The target is a bacterial P-II family nitrogen regulator.

Target sequence: MPLTQRKLVTIIAESALESLLVRDLKRLGVSGYTVADVRGEGARGKRKGDWDQNRTICLTSICQSPLAHAILDHLAATYFEDYAIVAYLSDVDVHRANKF

Starting nanobody, numbered sequentially along the chain: EVQLVESGGGLVQAGDSLRLSCTASGRTSSIKYMAWFRQAPGKEREFVSVIYLKYGATDYADSVRGRFSISADSAKNTVYLQMNSLKPEDTAVYYCAVSLSKVYRRITNPEGVTHWGQGTQVTVSS

This is the structural model for those sequences.
Amino acid sequence: MPLTQRKLVTIIAESALESLLVRDLKRLGVSGYTVADVRGEGARGKRKGDWDQNRTICLTSICQSPLAHAILDHLAATYFEDYAIVAYLSDVDVHRANKF
Amino acid sequence: EVQLVESGGGLVQAGDSLRLSCTASGRTSSIKYMAWFRQAPGKEREFVSVIYLKYGATDYADSVRGRFSISADSAKNTVYLQMNSLKPEDTAVYYCAVSLSKVYRRITNPEGVTHWGQGTQVTVSS
Repeated sequence: MPLTQRKLVTIIAESALESLLVRDLKRLGVSGYTVADVRGEGARGKRKGDWDQNRTICLTSICQSPLAHAILDHLAATYFEDYAIVAYLSDVDVHRANKF
Repeated sequence: EVQLVESGGGLVQAGDSLRLSCTASGRTSSIKYMAWFRQAPGKEREFVSVIYLKYGATDYADSVRGRFSISADSAKNTVYLQMNSLKPEDTAVYYCAVSLSKVYRRITNPEGVTHWGQGTQVTVSS
């Protein structure tokens, strides 16, 4: 079975943004997403607030390239100025590409 | 108001290539995606290809992937569908489509399309 290339959208943000990010992704048309609790430290130090008391999420979605680019465009317009948020695309090869 | 005008259809032999174009006019500043659909005799309209205009990111129905290529010229508000290795099964009326919704699944589903072109006939003979 041949592999099909898709984009993996990865968003790292504070957990308080989860419901807003999920709503935005659904409105833009993702077929699914995954949320993981994560910890990390960036160039500015810990994510907002005390790192022991704040939770950071990693929200991911595998989707078609046009949608992946539209998601990043939306995130840049909506969140990047006011929030510490990281988003990026990766290329992935998947089986059963019609599921994404 | 958005108007879409397709051109480039015709009668060709199996294995030939054909290039369709679609020019958008009117209130085009809100258009993020443009797509091609097709409708064969006796069948429903089906998705063929889509492009996100800002970055040129594309996707295709499995039946045309590797044979068809969508591209855009943003300066002319025009999208193209290059159709290579045409088969009799590709015979259809091809429609240019936009949706004013920013929801991606709206533009890949005929029911989510807000504006259609008039269509251009492509006939591929064996």

All structures are computed rather than measured, so every effect on binding should be read as a prediction.

The first mutant, K102P, replaces binder Lys102 in CDR3, which only grazes target Leu28. With this change, the nanobody is predicted to bind more strongly, and the mutant becomes the working design. Pro102 touches Leu28 just as lightly, while binder Arg105 gains a hydrogen bond to the backbone of target Phe100. Proline may help by restricting the loop to a suitable shape.

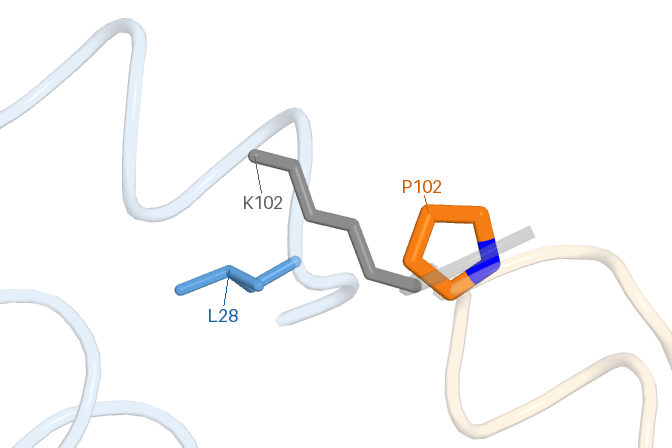
K102P is shown beside target Leu28, with the old side chain in gray, the new one in orange and the target in blue. Here and below, any dashes link polar atoms that lie close in one sampled model; the text goes by what most predictions agree on, which may be fewer bonds.

Y33I changes binder Tyr33 in CDR1, which rests against target Pro66. Predicted affinity stands far below that of the working design, and Tyr33 stays. The mutant cannot be placed reliably on the target. Aromatic rings stack well against proline, and a branched aliphatic side chain may be a poor substitute.

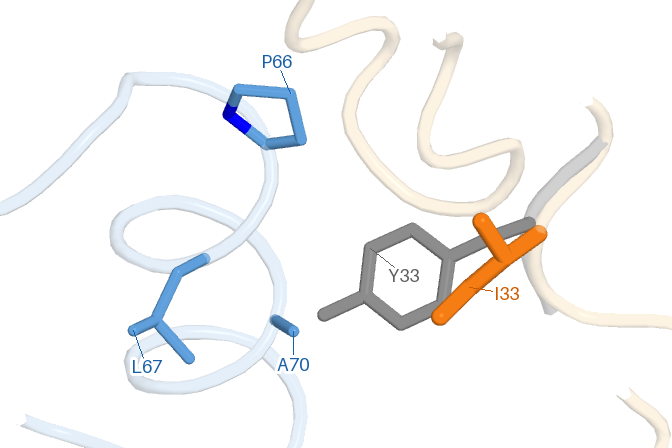
Y33I is overlaid on the working design's pose, with target Pro66, Leu67 and Ala70.

D59S alters binder Asp59 in CDR2, which lies against target Gln64 and Pro66. The predicted effect is weaker binding, so Asp59 is retained. Ser59 keeps both contacts and adds a hydrogen bond to Gln64, while binder Arg105 switches its hydrogen bond from the backbone of target Phe100 to that of Gly29. The added bond apparently does not make up for this shift or for the loss of the carboxylate.

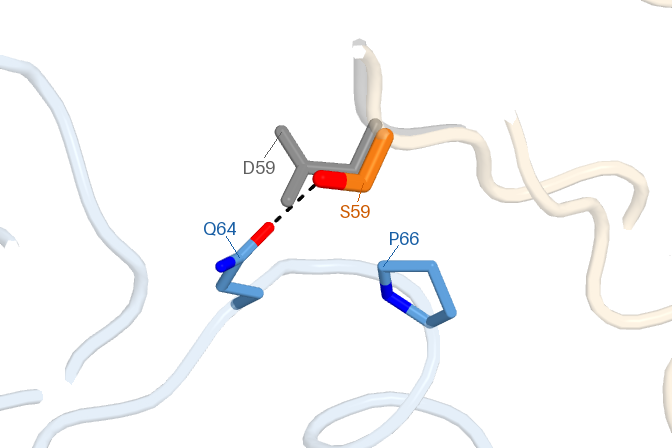
D59S is shown with target Gln64 and Pro66.

V50I enlarges binder Val50 in CDR2, which makes marginal contact with target Pro66. Computed affinity hardly moves, and the working design keeps Val50. Ile50 is equally peripheral to Pro66, suggesting that the extra carbon fits without adding useful contact.

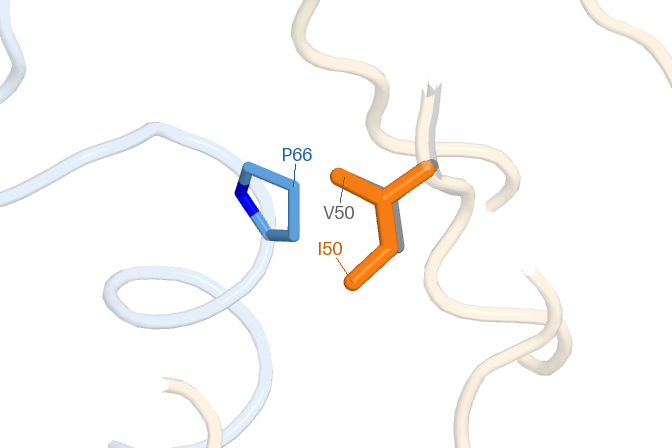
V50I is shown with target Pro66.

A57L replaces binder Ala57 in CDR2, which nestles against target Ser65 and His69. Predicted binding goes down sharply, and the change is dropped. No dependable bound arrangement emerges. Alanine's methyl group probably sits too close to this target helix to leave room for leucine.

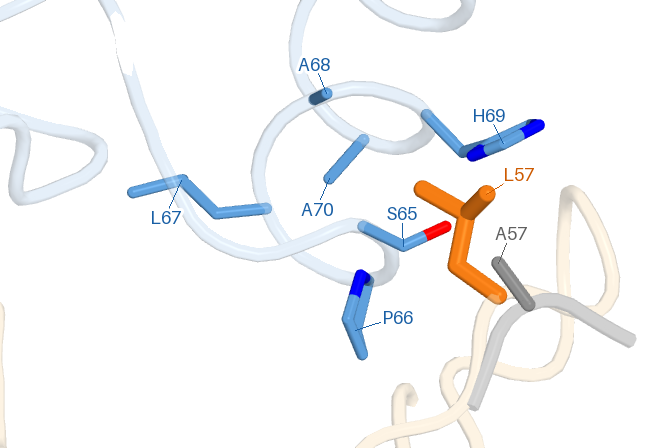
A57L is overlaid on the working design's pose, with target Ser65 through Ala70.

T58A trims binder Thr58 in CDR2, which brushes target Ser65 and Pro66. Modelled in complex with the target, this mutant appears to be a stronger binder and becomes the working design, which now carries T58A+K102P. Ala58 makes the same faint contacts, so they do not explain the gain.

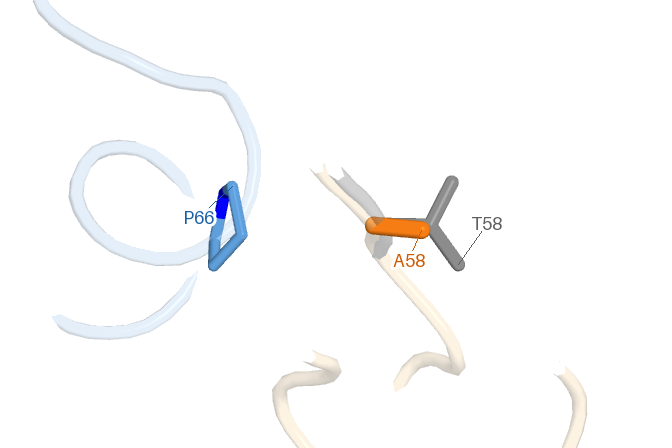
T58A is shown with target Pro66.

A57H puts an imidazole ring at binder Ala57, whose methyl group meets target Ser65 and His69. With this change, the nanobody is expected to bind much less strongly, so Ala57 stays. His57 touches and hydrogen-bonds to target His69, but the Ser65 contact disappears and binder Tyr55 no longer rests on His69. As with leucine, bulk seems to be the problem, and a new hydrogen bond does not offset it.

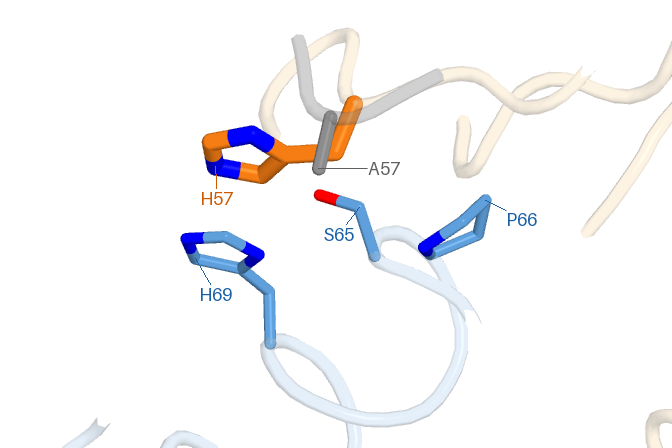
A57H is shown with target Ser65, Pro66 and His69.

R105G removes the side chain of binder Arg105 in CDR3, which at this stage only skims target Gly29 and Ser31. Predicted affinity stands about level with that of the working design, which retains Arg105. Gly105 has no persistent contact with the target, suggesting that the arginine contributes little in this version of the loop.

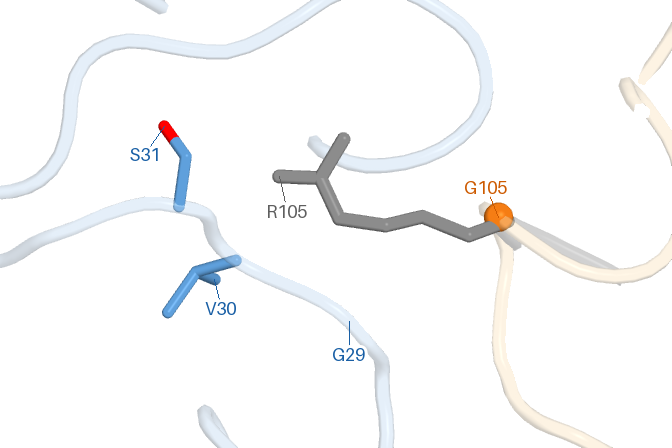
R105G is shown with target Gly29, Val30 and Ser31.

V103N introduces an amide at binder Val103 in CDR3, which lightly touches target Arg27, Leu28 and Gly29. The predicted effect is much stronger binding, and the change joins the working design. Asn103 hydrogen-bonds to the Arg27 backbone and settles against Leu28, while binder Arg105 gains closer contact with target Gly29 and a hydrogen bond to target Gln64. A target helix ends here, and asparagine probably suits its exposed backbone groups, with which valine's side chain cannot bond.

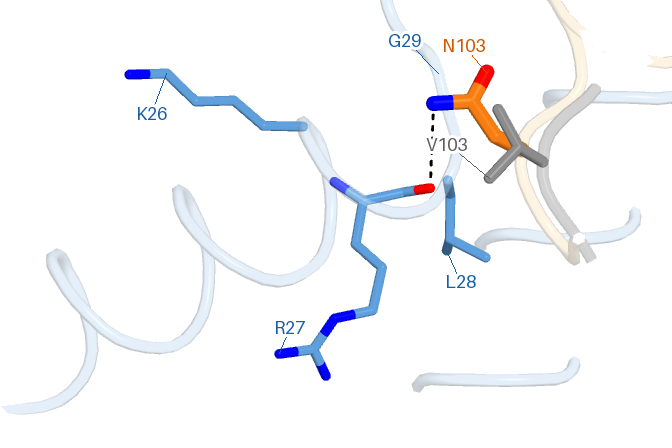
V103N is shown with target Lys26, Arg27, Leu28 and Gly29.

Y55V replaces binder Tyr55 in CDR2, which lies across target His69 and Asp73 and hydrogen-bonds to the latter. Computed affinity moves steeply downward, and Tyr55 is kept. The mutant's position on the target is uncertain. Valine lacks both the ring and the hydroxyl, so it presumably cannot span these residues or bond to the carboxylate.

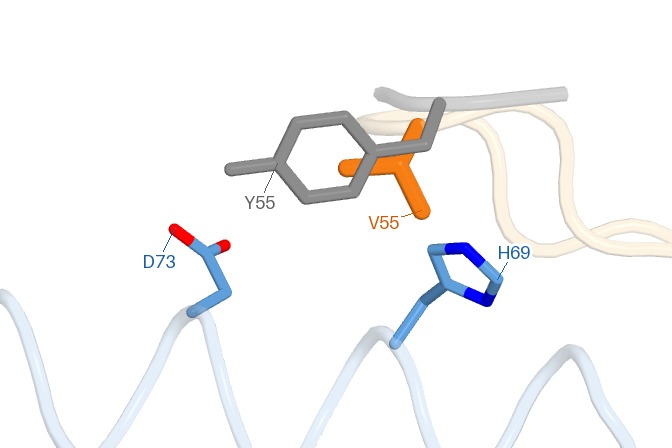
Y55V is overlaid on the working design's pose, with target His69 and Asp73.

N103A shortens binder Asn103, which bonds to the backbone of target Arg27 and rests on target Leu28. Predicted binding goes down, so Asn103 remains. Ala103 only grazes these residues, and binder Arg105 loses its close contact with target Gly29. This supports the idea that the amide anchors this stretch of CDR3.

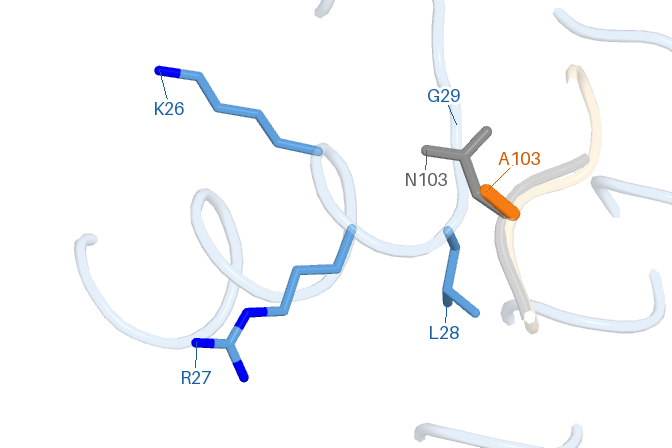
N103A is shown with target Lys26, Arg27, Leu28 and Gly29.

P102I exchanges binder Pro102, which has slight contact with target Arg27 and Leu28. In the modelled complex, the mutant seems to bind about equally well, and Pro102 stays. Ile102 sits firmly against Leu28, but binder Asn103 loses its own close contact with that residue, so gain and loss may cancel.

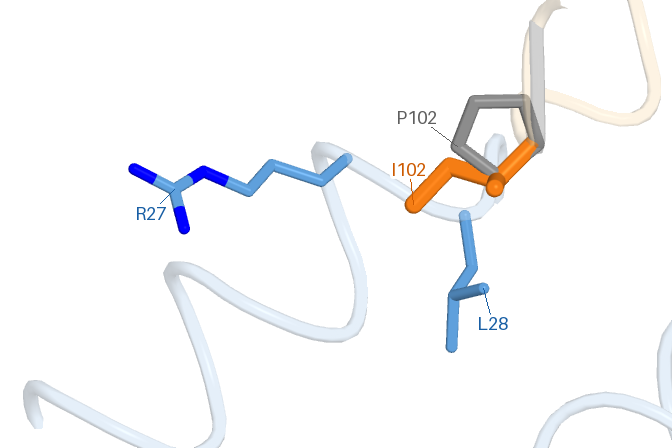
P102I is shown with target Arg27 and Leu28.

V50Y places an aromatic ring at binder Val50, which scarcely reaches target Pro66. With this change, the nanobody is predicted to bind far less strongly, and Val50 is retained. Tyr50 presses against target Gln64 and Pro66 and hydrogen-bonds to Gln64. However, binder Tyr104 loses its contacts with both, and binder Asn103 loses its bond to the backbone of target Arg27. Unlike isoleucine, tyrosine seems large enough to crowd CDR3 out of place.

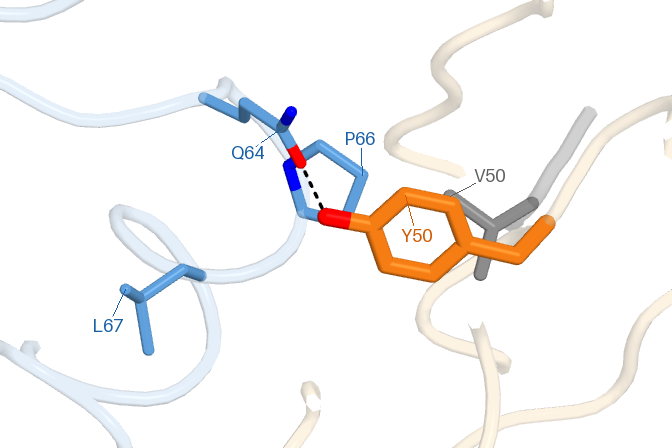
V50Y is shown with target Gln64, Pro66 and Leu67.

Y33V puts a small branched side chain at binder Tyr33, which leans on target Pro66. Expected affinity stands far below that of the working design, and the change is discarded. As with isoleucine, no reliable complex is obtained, again suggesting that hydrophobicity alone cannot replace the tyrosine.

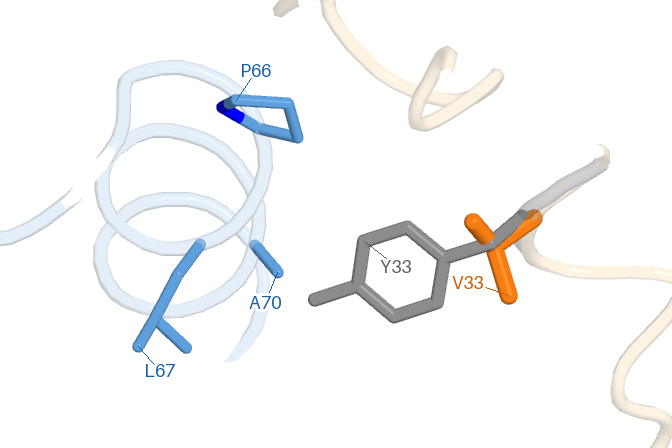
Y33V is overlaid on the working design's pose, with target Pro66, Leu67 and Ala70.

A57I introduces branching close to the backbone at binder Ala57, which adjoins target Ser65 and His69. The expected effect is much weaker binding, so Ala57 stays. The model yields no well-defined placement. Leucine, histidine and isoleucine differ in shape and polarity, making their size the most plausible shared drawback.

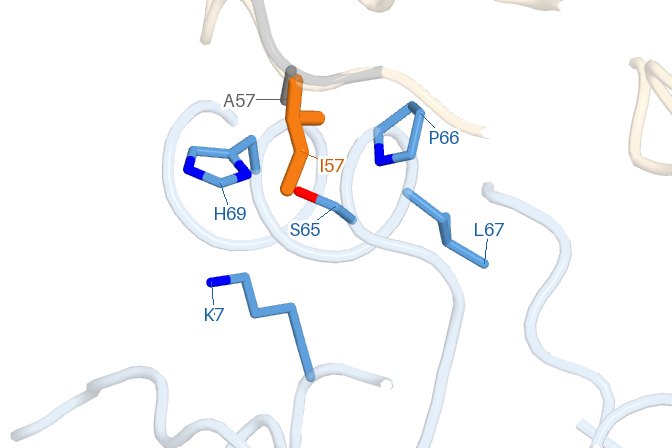
A57I is overlaid on the working design's pose, with target Lys7, Ser65, Pro66, Leu67 and His69.

N103T substitutes threonine for binder Asn103, which contacts target Leu28 and bonds to the backbone of target Arg27. Computed affinity moves far downward, and Asn103 is kept. The bound geometry is too uncertain to assign contacts. Threonine is polar but shaped like valine, so its hydroxyl may fall short of the target backbone while its branch fits poorly.

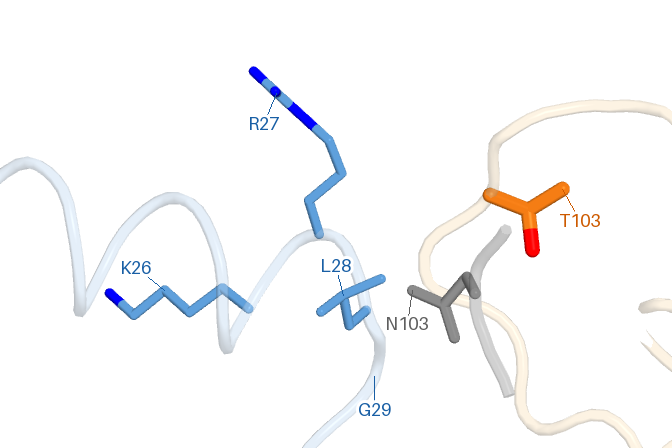
N103T is overlaid on the working design's pose, with target Lys26, Arg27, Leu28 and Gly29.

The best design overall is T58A+K102P+V103N. It is predicted to bind far more strongly than the starting nanobody, and its interface is modelled with confidence.

Final sequence: EVQLVESGGGLVQAGDSLRLSCTASGRTSSIKYMAWFRQAPGKEREFVSVIYLKYGAADYADSVRGRFSISADSAKNTVYLQMNSLKPEDTAVYYCAVSLSPNYRRITNPEGVTHWGQGTQVTVSS

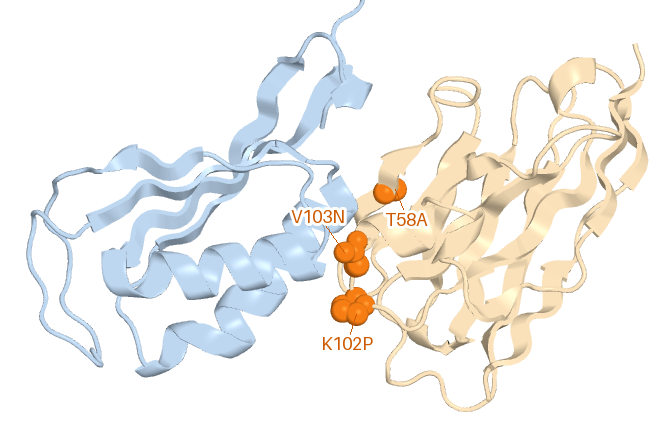
The final complex is shown with the target in pale blue, the binder in pale orange and the side chains changed by T58A+K102P+V103N as orange spheres.

The predictions favor a binder that covers the target helix from Ser65 to Asp73 with aromatic side chains. Binder Tyr33 rests on target Pro66, and binder Tyr55 on target His69 and Asp73; the aliphatic replacements tried at both are strongly disfavored. Target Asp73 also accepts hydrogen bonds from binder Tyr52 and Tyr55 and forms a salt bridge with binder Lys54, although positions 52 and 54 are untested. Nearby in the binder, the models prefer alanine at 57 and 58, aspartate over serine at 59, and a modest aliphatic side chain at 50.

Around target Arg27 to Gly29, the predictions favor asparagine at binder position 103, whose amide reaches the target backbone. Proline or isoleucine serves at binder position 102. Binder Tyr104, also untested, links the two patches by bonding backbone to backbone with target Leu28 and lying against target Gln64, Pro66 and Leu67. Binder Arg105 ends up bonded to target Gly29 and Gln64, though it appears dispensable before Asn103 is present. The models argue against bulk at binder position 57, tyrosine at 50, and alanine, valine or threonine at 103. More generally, they disfavor a new hydrogen bond that comes at the expense of established contacts.